The target was an Xcc1710-like domain-containing protein from a Gammaproteobacteria bacterium.

Target sequence: MKETYNSLIESVGSGKIQYQGKWYEESLIIGIDKIIYPWKHPGVADLEVSDFESAFEGNTEVILLGTGRKQVFPDTHLVTKILKRGVGIEVMDSKSACRTFNLLVSEYRRPLAMLMLE

Starting minibinder sequence: MTVEEALEQFLEFLYDSPGTFDRIFQFFSERTLERIIDFLERRLDEDDIDPARRRRLRRYLRLARQELRRLRRQ

Computed backbone of the complex, before any changes:
């Protein structure tokens, strides 16, 4: 199935990414067949389950939460609530989230990259 | 970007980044898990790995091996 190659993140630069031939300069969410741009979010410490509804509305298998230049962990209770909804979550810096997104797409999985580009 | 380049970039991340990635291995194919395991084994054989990275890579190796065994039993 060739759709996974068409969904790869092409470049990651300082505060921006290139996806499907376009540059995005604000935080965004990229899934297999959706893009949410701009993504308005609070800081990582203030994330709530409601900020993840786009992951629960489809067939997302795992959320890749890219927290910007470095990994910033959200509240462990939040992680537990997301896991109880049946969706995986991994937290990493945003560049690493893009790399992981590309690998999972190439594996024909359904990642949702939630990317903070601040 | 190729599948090989995506894997290479992921392996660099796995080696470099601190953190908990315990739930990601269940999403990889048997072939990709074999390649991750081979990478981890080679890096763990190196003499100059700092103790924290060694412990982290050993944890990933255990998890990847566990998932590979699960897939082979299906």
């Amino acid at each position: 199935m060739k759709e996974t190659y068409n969904s790869l993140i092409e470049s990651v630069g300082s505060g921006k990414i290139q996806y499907q031939g376009k540059w995005y300069e604000e935080s965004l969410i990229i899934g297999i067949d959706k893009i949410i741009y701009p993504w308005k979010h609070p800081g990582v410490a203030d994330l709530e389950v409601s900020d993840f509804e786009s992951a629960f509305e489809g067939n997302t298998e795992v959320i890749l939460l890219g927290t910007g230049r470095k990994q910033v962990f959200p509240d462990t209770h939040l992680v537990t609530k997301i896991l109880k909804r049946g969706v995986g979550i991994e937290v990493m810096d945003s560049k690493s989230a893009c790399r992981t997104f590309n690998l999972l797409v190439s594996e024909y999985r359904r990642p949702l990259a939630m990317l903070m580009l601040e | 970007m190729t599948v090989e380049e995506a894997l290479e970039q992921f392996l660099e991340f796995l080696y470099d980044s601190p953190g908990t990635f315990d739930r990601i291995f269940q999403f990889f194919s048997e072939r990709t898990l074999e390649r991750i395991i081979d990478f981890l084994e080679r890096r763990l054989d190196e003499d100059d790995i700092d103790p924290a990275r060694r412990r982290r890579l050993r944890r990933y190796l255990r998890l990847a091996r566990q998932e590979l065994r699960r897939l082979r039993r299906q």

All structures and effects on binding described here were computed, and none was tested by experiment.

With Ile24His, the complex was predicted to be more loosely bound than with the starting design, which remained the incumbent, the best design so far. Binder Ile24 sat in a loop, against target Glu90 and Thr100. Histidine hydrogen-bonded to Glu90 and touched target Val62 and Gly88, but left Thr100. The new bond apparently did not pay for replacing a nonpolar side chain with a polar ring.

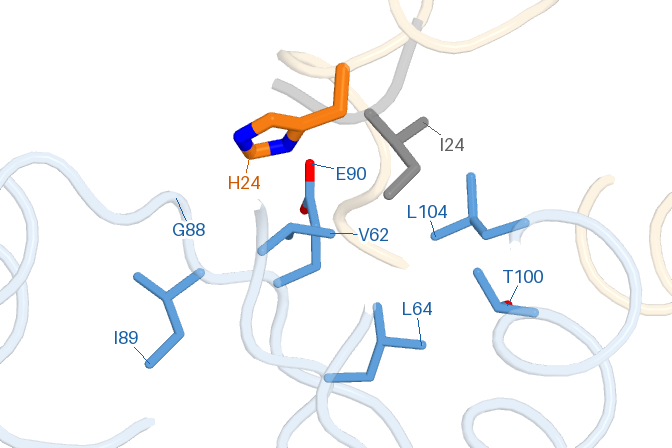
Ile24His, with the old side chain gray, the new one orange, and target residues including Val62, Glu90 and Thr100 blue. Here and below, any dashes link polar atoms that lie close in one sampled model; the text follows the consensus of the predictions, so the two can differ.

With Gln26Pro included, the binder was expected to track the incumbent closely, and the mutation was not kept. Both residues only grazed target Arg109, and the loop seemed to tolerate proline's restricted backbone.

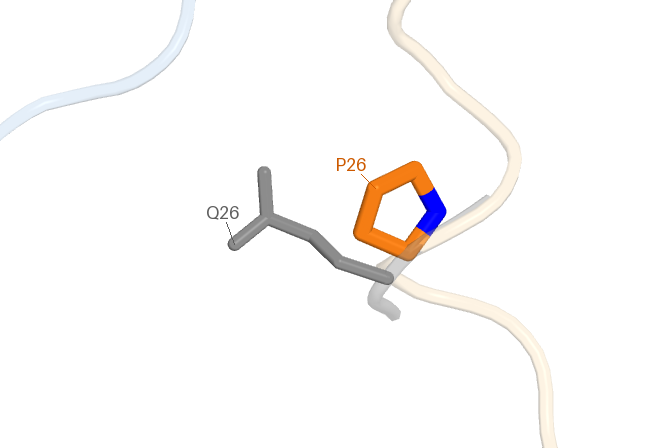
Gln26Pro, with no target residue near enough to be drawn.

Carrying Phe28Lys, the binder was predicted to be far weaker than the incumbent. This loop phenylalanine had rested on target Leu103, Leu104 and Glu107. The mutant could not be placed reliably, so its contacts were unknown, but a charged amine would plausibly be a poor partner for two leucines.

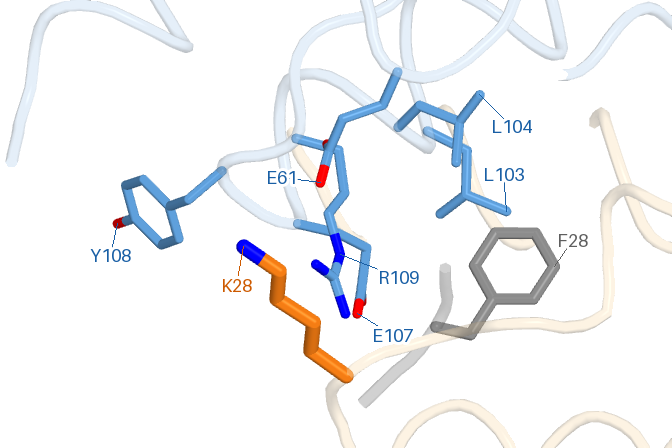
Phe28Lys laid onto the earlier design's pose, near target Leu103, Leu104 and Glu107.

The Arg23Tyr mutant's computed affinity was maintained, and the incumbent stayed. Tyrosine preserved this loop position's contact with target Leu83 and its backbone hydrogen bond to target Glu90. It also leaned on Glu90, while binder Ile24 lost touch with target Thr100. A bond made by the backbone can survive a change of side chain, which may explain the tolerance.

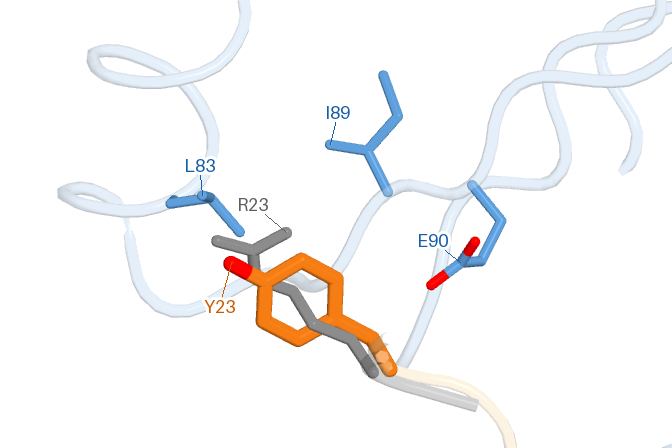
Arg23Tyr beside target Leu83, Ile89 and Glu90.

When introduced into this binder, Ile24Arg greatly impaired predicted binding. Arginine might have paired with target Glu90, yet it hardly reached that residue and gave up target Thr100. Backbone hydrogen bonds from binder Arg23 to target Glu90 and from binder Phe27 to target Arg109 also disappeared, suggesting that the long, charged side chain unseated the loop.

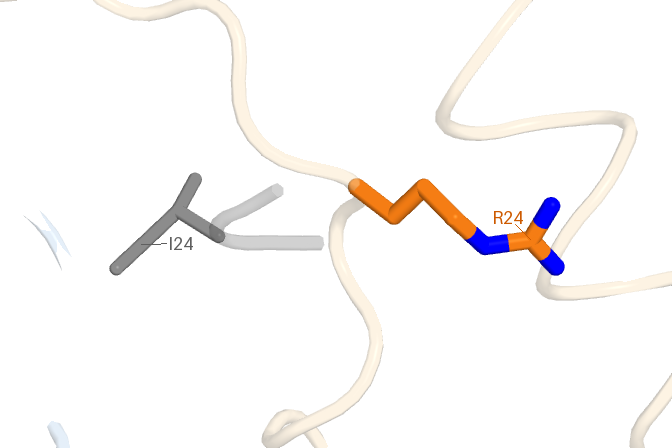
Ile24Arg, with the old binder laid onto the new pose and no target residue near enough to be drawn.

With Phe27Ala, the modelled complex seemed far more loosely bound. Alanine retained the loop's backbone hydrogen bond to target Arg109 but lost the ring's contacts with target Glu61 and Val62. Binder Ile24 gained a backbone hydrogen bond to target Glu90, evidently too little to replace the surface that phenylalanine had covered.

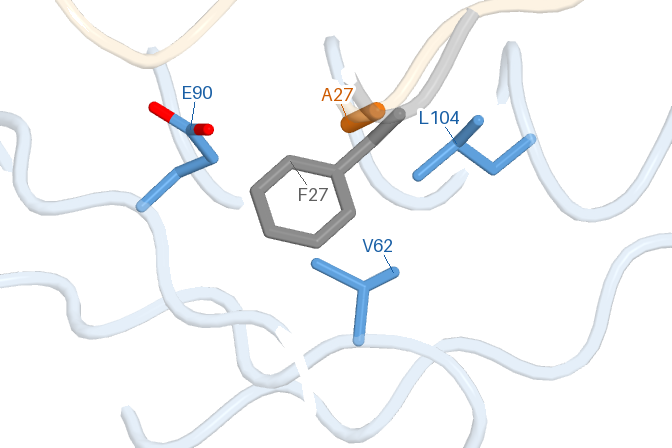
Phe27Ala, with the old binder laid onto the new pose, near target Val62, Glu90 and Leu104.

With Ile24Leu in place, the binder was expected to perform much like the incumbent, so isoleucine stayed. Leucine met the same target residues, Glu90 and Thr100. Set beside histidine and arginine, it suggested that nonpolar character at about this size mattered more than where the side chain branched.

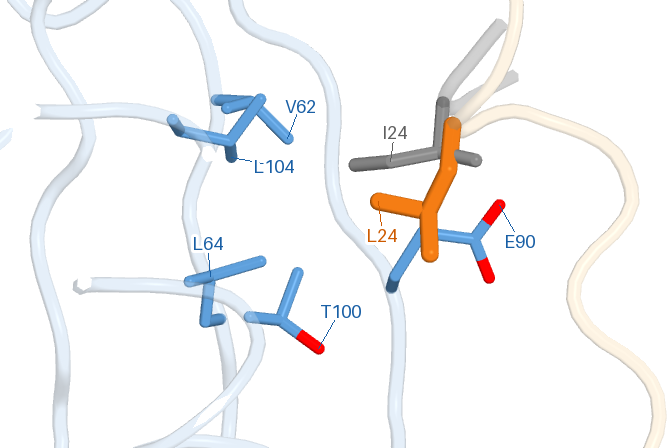
Ile24Leu among target Val62, Leu64, Glu90, Thr100 and Leu104.

Carrying Leu7Arg, the binder was predicted to be about as strong as the incumbent, which stood. This position in the first helix exchanged a hydrophobic contact with target Leu103 for a salt bridge with target Glu107, apparently an even trade.

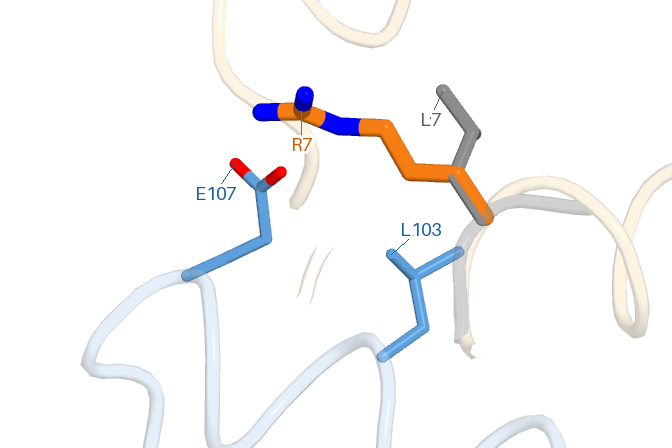
Leu7Arg beside target Leu103 and Glu107.

The Ile24Glu mutant's predicted affinity decreased sharply. Glutamate lost isoleucine's contact with target Thr100 and brought a negative charge close to target Glu90, while binder Arg23 lost its backbone hydrogen bond to Glu90. Repulsion probably added to the cost of polarity here, though it could not be the whole lesson, since positive arginine had also fared badly.

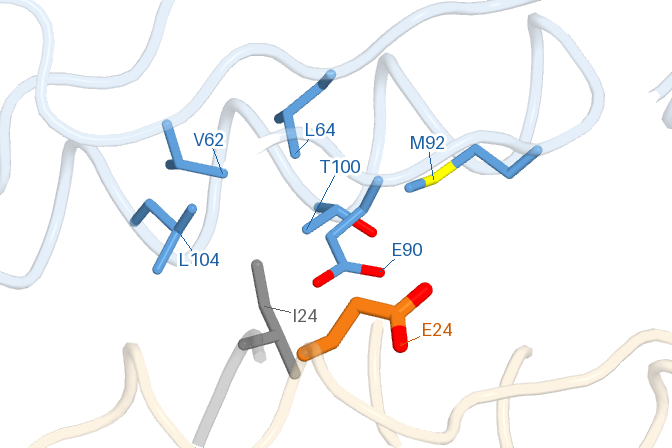
Ile24Glu with target residues including Val62, Glu90, Met92 and Thr100.

When introduced into the incumbent, Phe27Ile severely impaired modelled binding. Isoleucine kept the contact with target Val62 and the backbone bond to target Arg109, and exchanged target Glu61 for Leu104. Binder Ile24 gained a backbone bond to target Glu90 but parted from target Thr100. Together with alanine, this implied that position 27 needed the reach or flat shape of a ring as well as hydrophobicity.

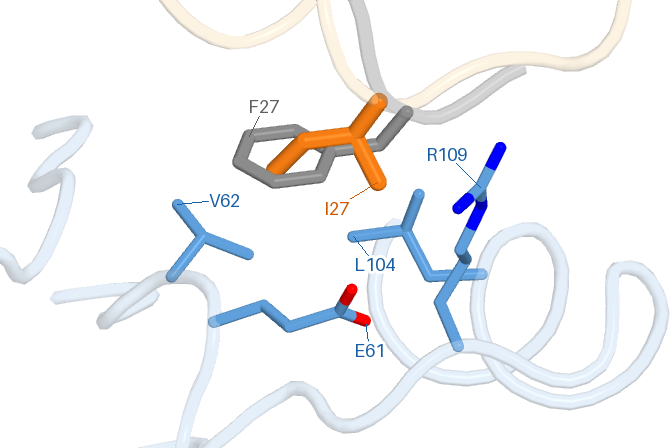
Phe27Ile beside target Glu61, Val62, Leu104 and Arg109.

With Val3Arg, the complex was predicted to be more tightly bound, and this mutant became the incumbent. Valine, near the start of the first helix, had touched target Tyr5 and Ser106. Arginine gave up Tyr5, stayed against Ser106 and formed a salt bridge with target Glu107. Charge pairing was the likely benefit. Unlike Leu7Arg, it came without sacrificing a contact with target Leu103.

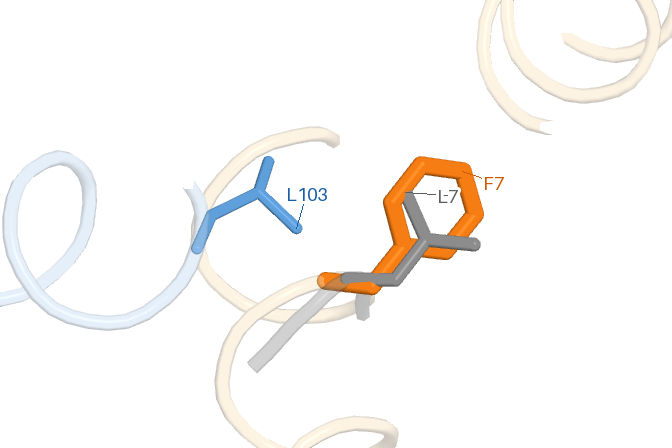
Leu7Phe beside target Leu103.

That salt bridge at position 3 was absent from the mutant carrying Leu7Phe, which had been made from the starting design just before Val3Arg and was expected to track that design closely. Phenylalanine lay against target Leu103 as leucine had, so the larger side chain found no new partner, and it was not kept.

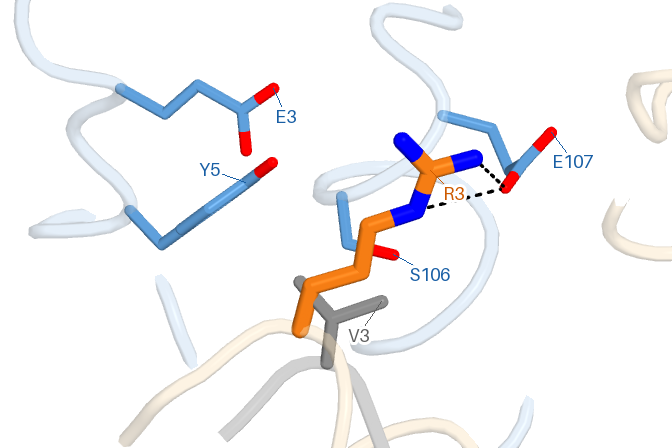
Val3Arg near target Glu3, Tyr5, Ser106 and Glu107.

Carrying Ala6Ile, the binder was predicted to be stronger than the Val3Arg incumbent, and both mutations went forward. Alanine in the first helix had reached only target Asn102, whereas isoleucine also met target Leu8, Leu103 and Ser106, probably filling underused space. Binder Thr20 gained a backbone-to-backbone hydrogen bond with target Val91, while binder Met1 and Arg3 gave up contacts with target Asn102 and Ser106, respectively.

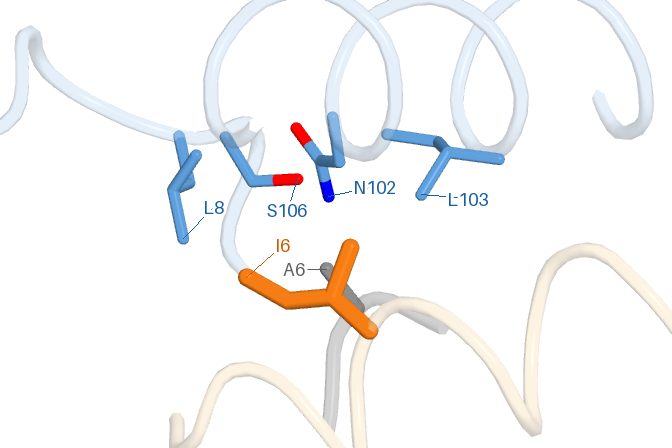
Ala6Ile among target Leu8, Asn102, Leu103 and Ser106.

The Phe28Tyr mutant's computed affinity decreased, and phenylalanine stayed. The ring still lay on target Leu103, Leu104 and Glu107, but binder Thr20 lost its hydrogen bonds to target Gln71 and Val91. The ring's own contacts did not explain the decline. One inference, consistent with lysine, was that this site disfavored polar groups.

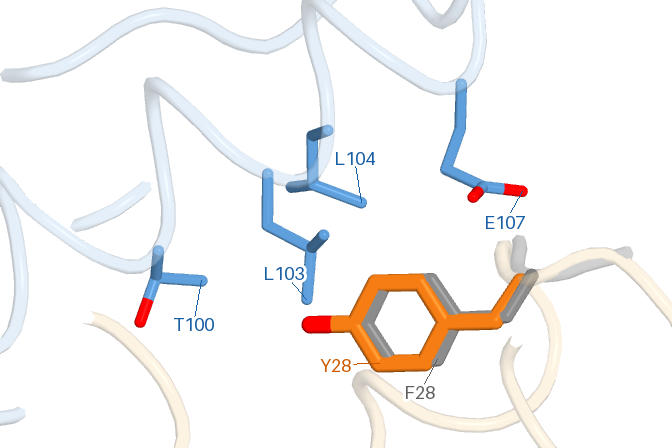
Phe28Tyr beside target Thr100, Leu103, Leu104 and Glu107.

When introduced into the binder now bearing Arg3 and Ile6, Phe27Ile again greatly impaired predicted binding. Phenylalanine had spanned target Glu61, Val62, Leu104 and Arg109, while isoleucine held only Leu104 and the backbone bond to Arg109. Binder Thr20 and Asp22 lost backbone bonds to target Val91 and Glu90, and binder Phe28 left target Glu107. The ring at position 27 seemed to help seat the whole loop.

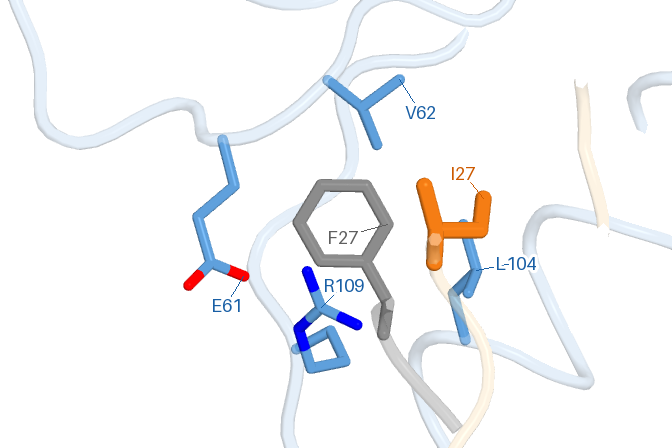
Phe27Ile with target Glu61, Val62, Leu104 and Arg109.

As long as Phe10Leu was included, the binder was expected to fall far short of the incumbent. Phenylalanine in the first helix had bridged target Thr100 and Leu103, but leucine reached only Leu103. Along that helix, binder Ile6, Leu7 and Phe13 lost contacts with target Ser106, Leu103 and Lys95, respectively. New backbone bonds from binder Thr20 and Ile24 to target Gln71 and Glu90 did not compensate for what looked like a less well seated helix.

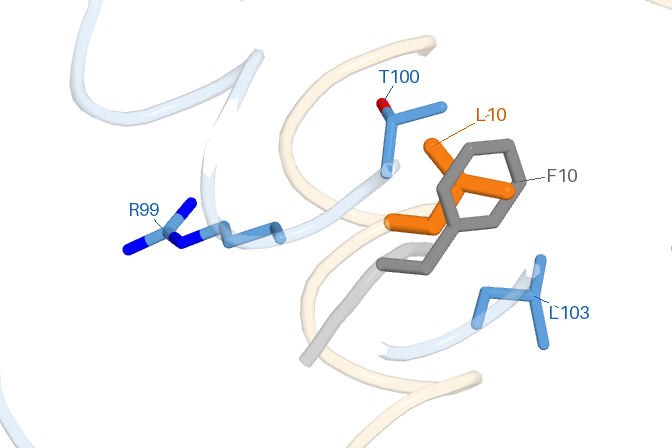
Phe10Leu near target Arg99, Thr100 and Leu103.

Carrying Phe13Thr, the binder was predicted to be stronger than the incumbent and replaced it. In the first helix, phenylalanine had lain against target Lys95, Ser96 and Arg99, whereas threonine touched only Ser96. Binder Glu12 gained a salt bridge with target Arg99, and binder Thr20 met target Phe73 and hydrogen-bonded to target Glu90 in place of Gln71. Binder Ser17 lost its hydrogen bond to target Ser96, and binder Arg23 its packing against Glu90. A small polar residue may have suited this polar patch and left room for the charge pair.

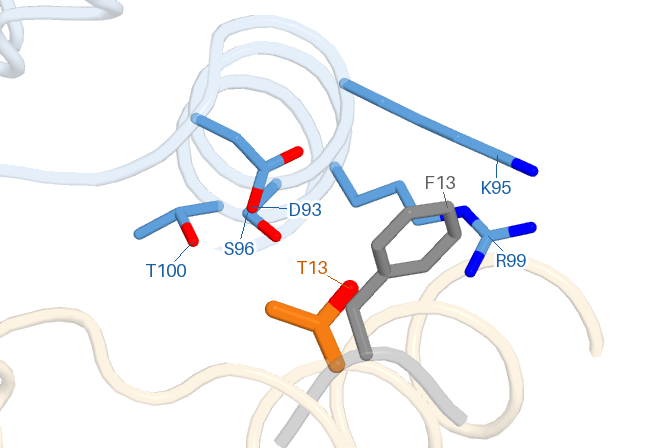
Phe13Thr with target residues including Lys95, Ser96 and Arg99.

The Arg23Ile mutant's predicted affinity was maintained, and arginine stayed. Isoleucine kept the backbone bond to target Glu90 and shifted its packing from target Leu83 to Gly88 and Glu90. Binder Thr20 lost interactions with target Phe73, Glu90 and Val91, while binder Arg3, Phe21 and Ile24 gained ones with target Tyr5, Thr100 and Glu90, respectively. The changes appeared to cancel.

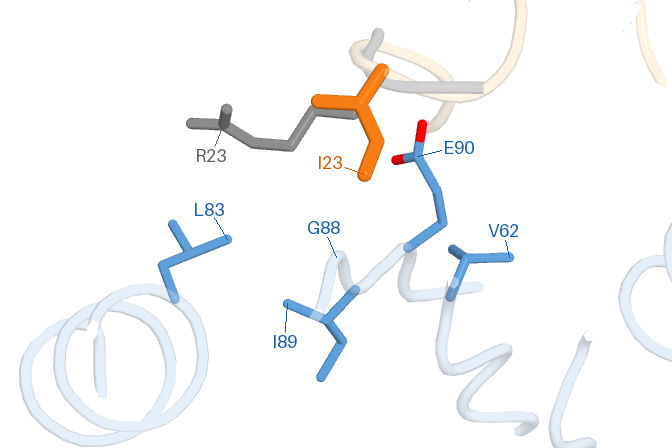
Arg23Ile with target residues including Leu83, Gly88 and Glu90.

With Ile6Trp, the modelled complex seemed far more loosely bound. Tryptophan still touched target Leu8, Asn102 and Ser106, but lost isoleucine's contacts with target Tyr5 and Leu103. The space that alanine had underfilled was probably too small, or awkwardly shaped, for a rigid double ring.

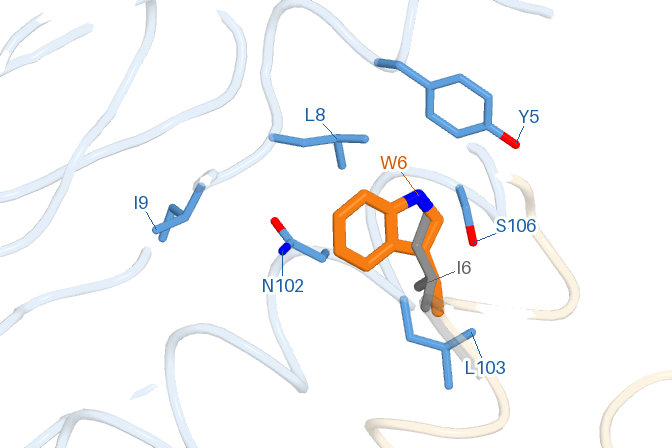
Ile6Trp with target residues including Tyr5, Leu8, Asn102 and Leu103.

The best design overall was Val3Arg/Ala6Ile/Phe13Thr, predicted to bind far better than the start, with a confidently modelled interface.

Final sequence: MTREEILEQFLETLYDSPGTFDRIFQFFSERTLERIIDFLERRLDEDDIDPARRRRLRRYLRLARQELRRLRRQ

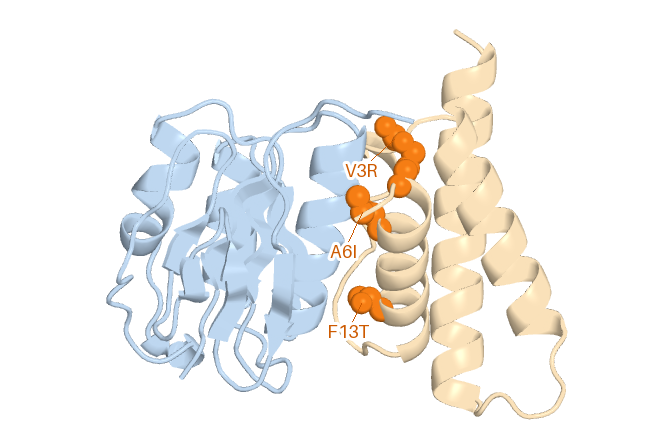
The final complex, with the target pale blue, the binder pale orange and the side chains of Val3Arg/Ala6Ile/Phe13Thr as orange spheres.

The predictions favored a binder that covered target Val62, Thr100, Leu103 and Leu104 with well-fitted nonpolar side chains. That meant phenylalanine at binder positions 10, 27 and 28, isoleucine or leucine at 24, and isoleucine at 6. Around this core they favored a small polar threonine at 13 and arginine at 3, whose salt bridge partner in the final model was target Glu3 rather than Glu107. The binder loop added backbone hydrogen bonds to target Glu90, Val91, Glu107 and Arg109, and binder positions 7, 23 and 26 tolerated the substitutions tried. The predictions argued against polar or charged groups at binder positions 24 and 28, smaller aliphatic replacements for the rings at 10 and 27, and a side chain as bulky as tryptophan at 6.